Target, a 4-hydroxybenzoyl-CoA thioesterase from Verrucomicrobiota: MEVSDRCRISTDIRVMYFDTDAGGVVHNIVYLRFIETARTLLAMNMGMSFEEIKRTQIHPVVVRTEIDYKRPAVLGDIVVVNGWLAETTPARFWVEFEIVRPSDSTLLVKCRQSLALVQMPAGKLIRLPEGFPENFVMPAA

Starting design, a 66-residue minibinder: MTEEEKFYRDAFEVLRDLYEAYIEDGASEEFRREFLELAEKYERSGIKDREVFDELESLVMRRLFQ

The site spans three stretches of target strand and loop: Val61 to Arg64, Thr89 to Arg92, and much of Ala116 to Arg127. The binder meets them with helices 1 and 3. All structures and binding effects described here are computed predictions, not laboratory measurements. Each round edits the incumbent, the best binder so far.

## Round 1: Position 22

How does changing tyrosine 22 to lysine alter the interaction with the target?

The predicted interaction is essentially unaltered, so the starting design stays. Both side chains reach from helix 1 to hydrogen-bond with the backbone of target Val62, suggesting that this bond needs no aromatic ring. Binder Asp10 also gains a salt bridge to target Arg92, without evident benefit.

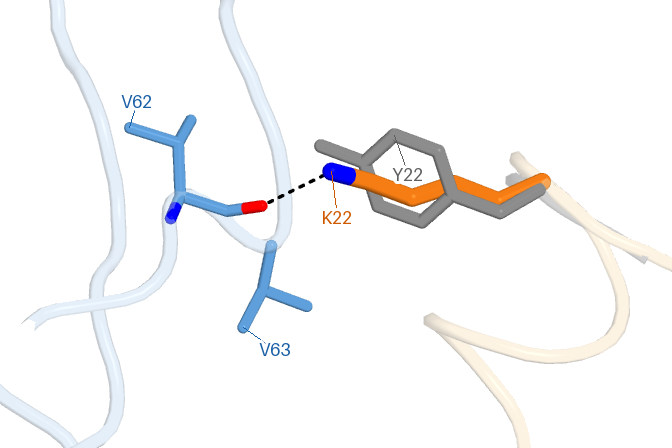
Tyrosine 22 to lysine near target Val62 and Val63, with the old side chain gray, the new one orange and the target blue. Each close-up shows one of several predicted models, with close polar atoms joined by dashes; some don't hold up in repeat predictions, and the text doesn't count them.

## Round 2: Positions 4, 7 and 10

Would you expect changing glutamate 4, phenylalanine 7 and aspartate 10 to alanine to loosen the binder's hold?

Yes, the modelled hold loosens greatly, and no reliable placement emerges. In the incumbent, Phe7 lies against target Pro90, Ala91, Leu125, Ile126 and Arg127, while Asp10 hydrogen-bonds to target Thr89 and the Ala91 backbone. Binder Glu4 only grazes target Arg127. Alanine offers neither a broad ring nor a polar tip, so either loss could matter.

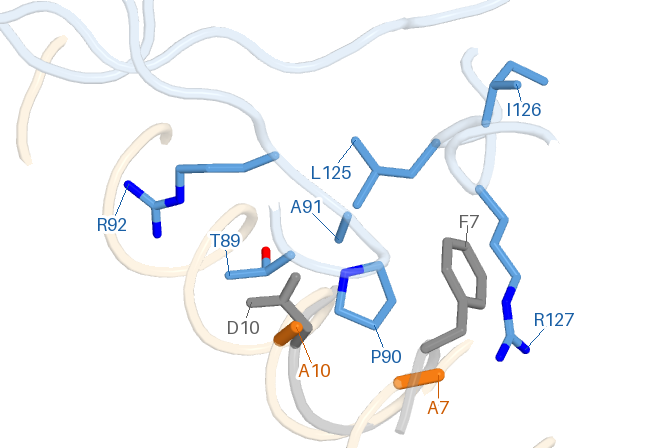
Phenylalanine 7 and aspartate 10 to alanine, beside target Thr89, Pro90, Ala91 and Leu125.

## Round 3: Positions 3, 7 and 54

Imagine the incumbent with glutamate 3 to aspartate, phenylalanine 7 to asparagine and aspartate 54 to arginine. How would its affinity compare?

Predicted affinity is far lower, and the binder's position is uncertain. Asparagine brings a small polar group to the ring's largely nonpolar seat. On helix 3, arginine replaces the acid paired with target Lys124 and may repel that lysine. Binder Glu3's backbone hydrogen bond with target Arg127 could also be affected.

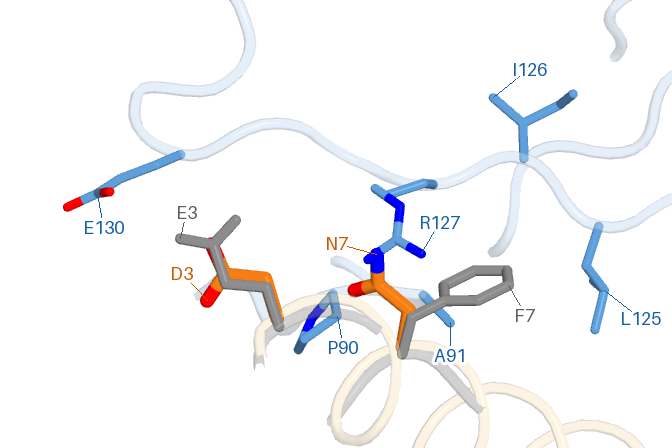
Phenylalanine 7 to asparagine and glutamate 3 to aspartate, overlaid on the incumbent's pose near target Pro90, Arg127 and Glu130.

## Round 4: Positions 7, 54 and 57

What do phenylalanine 7 to aspartate, aspartate 54 to serine and glutamate 57 to alanine do to the interaction?

The computed interaction is sharply diminished, with no dependable pose. Both acids that formed salt bridges with target Lys124 disappear, and burying a charge in place of the ring is probably costly.

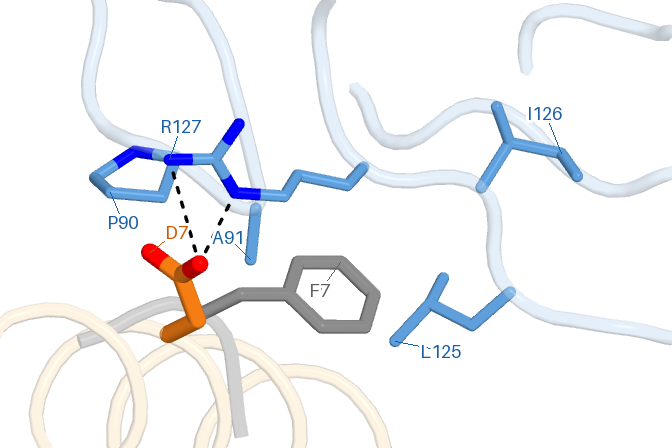
Phenylalanine 7 to aspartate, beside target Pro90, Ala91 and Leu125 to Arg127.

## Round 5: Positions 6, 7 and 11

Would lysine 6 to leucine, phenylalanine 7 to methionine and alanine 11 to serine loosen the hold?

Yes, the predicted hold is much looser, and its geometry is unresolved. Methionine is nonpolar but may be a poor substitute for a flat, rigid ring. Binder Lys6 only brushes target Pro90, as Ala11 does target Ala91 and Leu125, though their edits may contribute.

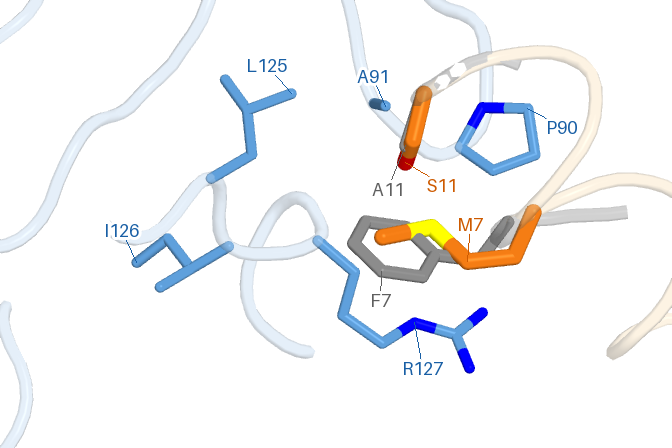
Phenylalanine 7 to methionine and alanine 11 to serine, near target Pro90, Ala91 and Leu125.

## Round 6: Positions 18, 54 and 57

Picture a version with leucine 18 to methionine, aspartate 54 to tyrosine and glutamate 57 to aspartate. How does its affinity compare?

Modelled affinity is far lower. The shorter Asp57 keeps the hydrogen bond to the backbone of target Leu125, but both salt bridges to target Lys124 vanish. Binder Met18 scarcely meets target Val63, where leucine packed, and binder Phe7 loses its packing against target Leu125. An acid's reach seems to matter along with its charge, although no single loss is isolated.

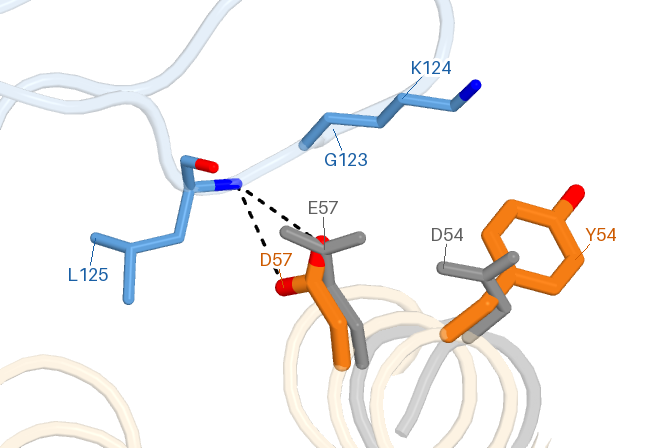
Glutamate 57 to aspartate and aspartate 54 to tyrosine, beside target Gly123, Lys124 and Leu125.

## Round 7: Positions 7, 10 and 14

How do phenylalanine 7 to isoleucine, aspartate 10 to glutamine and valine 14 to alanine alter the interaction?

It is predicted to be greatly diminished, and the binder finds no convincing placement. The incumbent's Val14 rests on target Ala91, Arg92 and Leu125. All three original side chains touch target Ala91, so reshaping them together probably spoils the fit of helix 1.

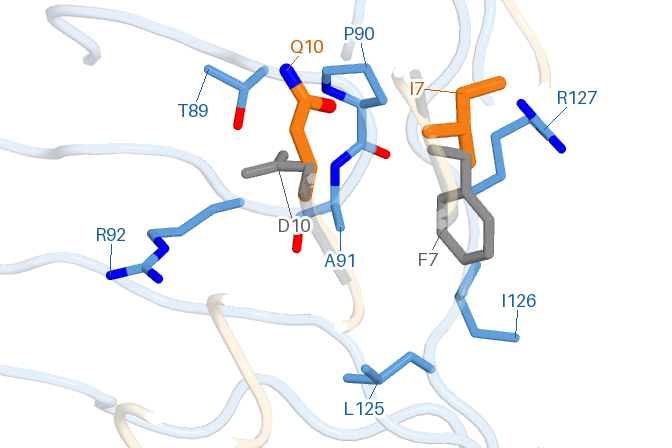
Phenylalanine 7 to isoleucine and aspartate 10 to glutamine, overlaid on the incumbent's pose near target Thr89, Ala91 and Leu125.

## Round 8: Positions 16, 41 and 63

Would you expect arginine 16 to lysine, lysine 41 to glutamate and arginine 63 to glutamate to loosen the hold?

No, the computed hold tightens, and all three edits carry forward. These positions, one on each helix, make no lasting target contact before or after. Elsewhere, binder Glu4 gains a salt bridge to target Arg127, and binder Asp17 settles against target Val63. A more negative binder may suit this site's basic residues.

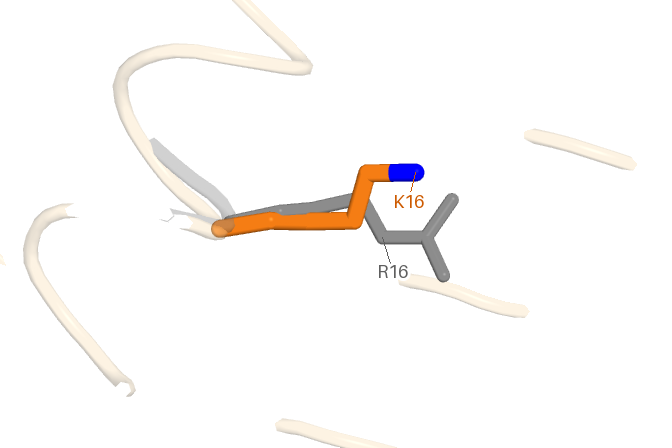
Arginine 16 to lysine, with no target residue near enough to draw.

## Round 9: Position 22

Imagine changing only tyrosine 22 to isoleucine. How would affinity compare with the incumbent's?

Predicted affinity is higher, making this the new incumbent. Isoleucine gives up the hydrogen bond to target Val62 and has no stable contact of its own. Binder Val14 gains packing against target Val63, while binder Glu4 loses its salt bridge. Helix 1 may sit better, but the contacts do not clearly explain the gain.

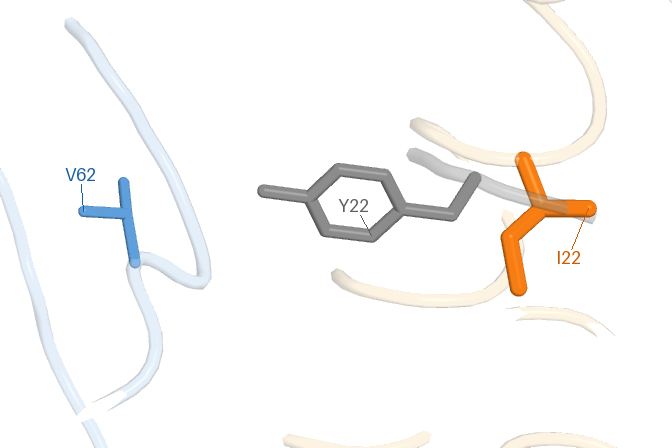
Tyrosine 22 to isoleucine, beside target Val62.

## Round 10: Positions 4, 53 and 57

How do glutamate 4 to valine, phenylalanine 53 to leucine and glutamate 57 to arginine affect the interaction?

The modelled interaction is severely diminished, leaving no trustworthy pose. Binder Glu4 and Phe53 only skim the target, whereas Glu57 engages target Lys124 and the Leu125 backbone. Reversing its charge is the likeliest cause.

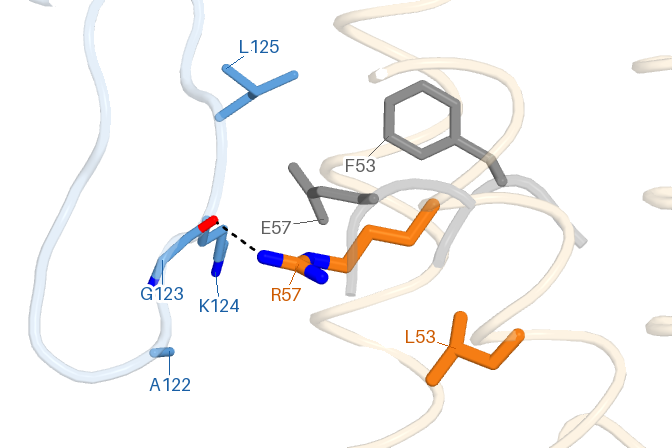
Glutamate 57 to arginine and phenylalanine 53 to leucine, near target Lys124 and Leu125.

## Round 11: Positions 10, 13 and 18

Would aspartate 10 to glycine, glutamate 13 to arginine and leucine 18 to valine loosen the hold?

Yes, the predicted hold slackens drastically, and the docking is uncertain. Glycine removes Asp10's hydrogen-bonding side chain and may destabilize helix 1. Binder Glu13 has a backbone hydrogen bond with target Arg92, which arginine could repel, and valine may fall short of target Val63.

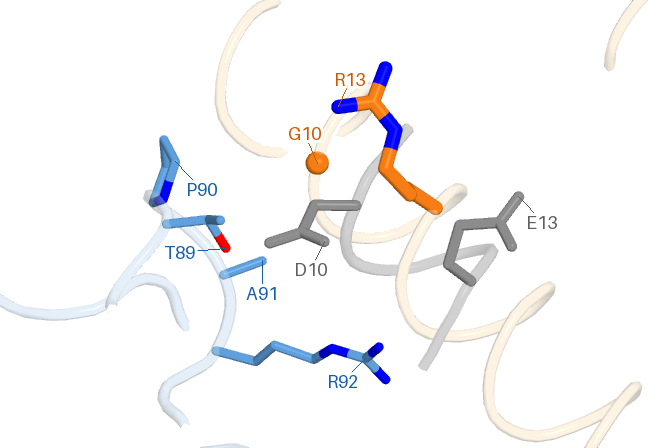
Aspartate 10 to glycine and glutamate 13 to arginine, beside target Thr89 to Arg92.

## Round 12: Positions 7, 18 and 65

Suppose the incumbent takes phenylalanine 7 to tyrosine, leucine 18 to glutamine and phenylalanine 65 to histidine. How would its affinity compare?

Computed affinity is much lower, with no credible bound arrangement. Each edit adds polarity at a packing position, including the end of helix 3, where Phe65 lies against target Met120. Burying these polar groups is plausibly unfavorable.

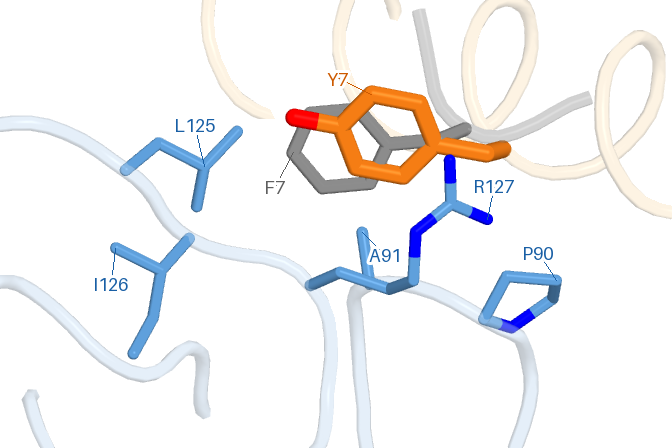
Phenylalanine 7 to tyrosine, near target Pro90, Leu125 and Arg127.

## Round 13: Positions 10, 17 and 57

What do aspartate 10 to tyrosine, aspartate 17 to tryptophan and glutamate 57 to tryptophan do to the interaction?

The predicted interaction is heavily diminished, and the new contacts cannot be trusted. The three acids partner target Thr89, Arg92 and Lys124, respectively. Bulky neutral rings cannot form salt bridges and may crowd the interface.

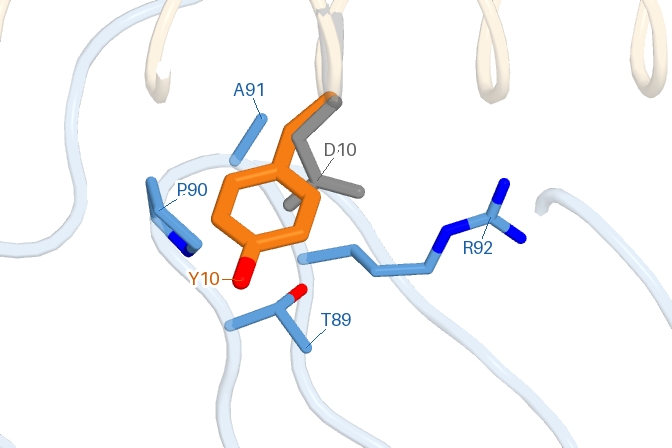
Aspartate 10 to tyrosine, overlaid on the incumbent's pose beside target Thr89 to Arg92.

## Round 14: Positions 6, 21 and 47

Would you expect lysine 6 to alanine, alanine 21 to serine and isoleucine 47 to leucine to loosen the hold?

No, the modelled hold tightens, and all three edits join the incumbent. Binder Ala6 grazes target Pro90 as lysine did. Position 21 on helix 1 and position 47 in a loop still make no persistent target contact. The contacts leave this gain unexplained.

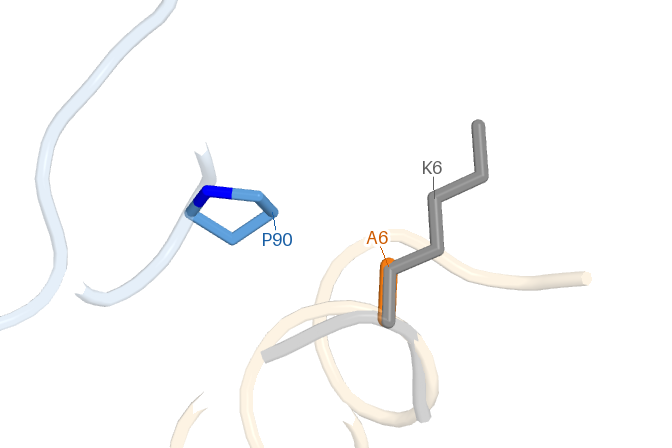
Lysine 6 to alanine, beside target Pro90.

## Round 15: Position 15

Imagine a binder differing from the incumbent only by leucine 15 to valine. How would its affinity compare?

Predicted affinity is far lower. Leucine reaches from helix 1 to pack against target Leu125, which the shorter valine hardly meets. Neighboring binder Val14 also loses its packing against target Ala91. Nonpolar character alone appears insufficient here, and length and shape probably count too.

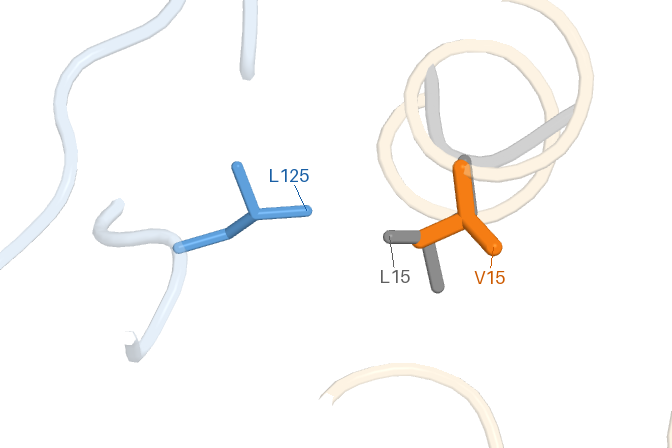
Leucine 15 to valine, beside target Leu125.

## Round 16: Positions 7, 14 and 18

How do phenylalanine 7 to valine, valine 14 to lysine and leucine 18 to histidine alter the interaction?

The computed interaction is greatly diminished, and no clear pose remains. Valine offers less surface than the ring, while lysine and histidine bring charge and polarity to positions facing target Val63. Together they likely disrupt the nonpolar face of helix 1.

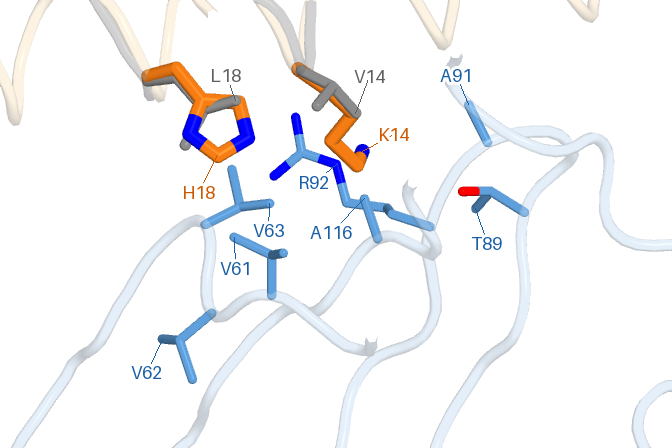
Valine 14 to lysine and leucine 18 to histidine, overlaid on the incumbent's pose near target Val63, Ala91 and Arg92.

## Round 17: Position 61

Would methionine 61 to isoleucine loosen the hold?

No, the predicted hold is roughly unchanged, and the incumbent stays. On helix 3, isoleucine keeps the packing against target Val118 and Gly123 but loses target Leu125. Binder Leu64 gains contact with target Val61, and binder Phe65 with target His59 and Val118, while binder Glu13 loses its bond to target Arg92. These shifts may offset one another.

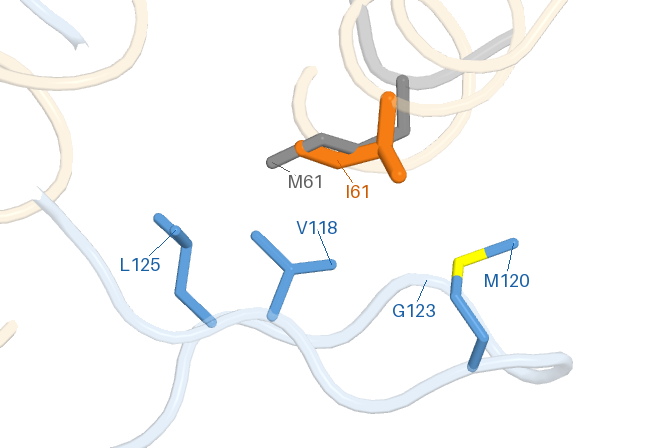
Methionine 61 to isoleucine, among target Val118, Met120, Gly123 and Leu125.

## What the predictions favor

The best design comes from round 14: MTEEEAFYRDAFEVLKDLYESIIEDGASEEFRREFLELAEEYERSGLKDREVFDELESLVMRELFQ

It carries lysine 6 to alanine, arginine 16 to lysine, alanine 21 to serine, tyrosine 22 to isoleucine, lysine 41 to glutamate, isoleucine 47 to leucine and arginine 63 to glutamate. Its predicted binding is far better than the starting design's, and its interface is modelled with confidence.

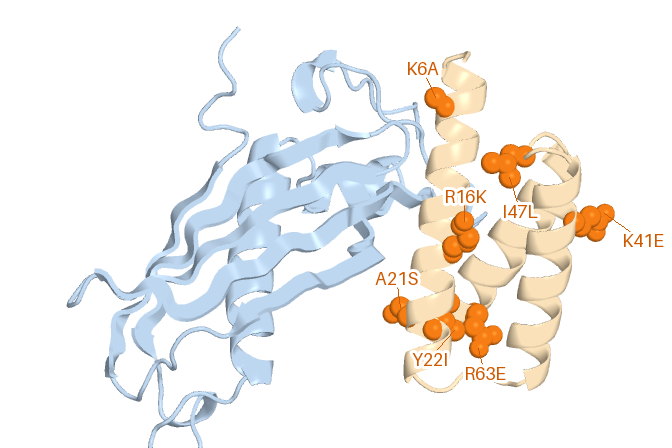
The final complex, with the target pale blue, the binder pale orange and side chains that differ from the start as orange spheres.

The predictions favor a nonpolar binder face, with Phe7, Val14, Leu15 and Met61 around target Leu125, Leu18 against target Val63, and Phe65 against target Met120. Single edits favor leucine over valine at 15, tolerate isoleucine at 61, and prefer isoleucine to a hydrogen-bonding side chain at 22. Every replacement of Phe7 fares badly, though always alongside other edits.

Around that face, they favor binder acids: Asp10 for target Thr89 and the Ala91 backbone, Asp17 for target Arg92, and Asp54 and Glu57 for target Lys124. This evidence also comes from grouped edits. The predicted gains arise at the rim or away from the interface, so the models favor varying those positions while avoiding smaller or polar side chains in the central patch and the removal, shortening or charge reversal of its surrounding acids.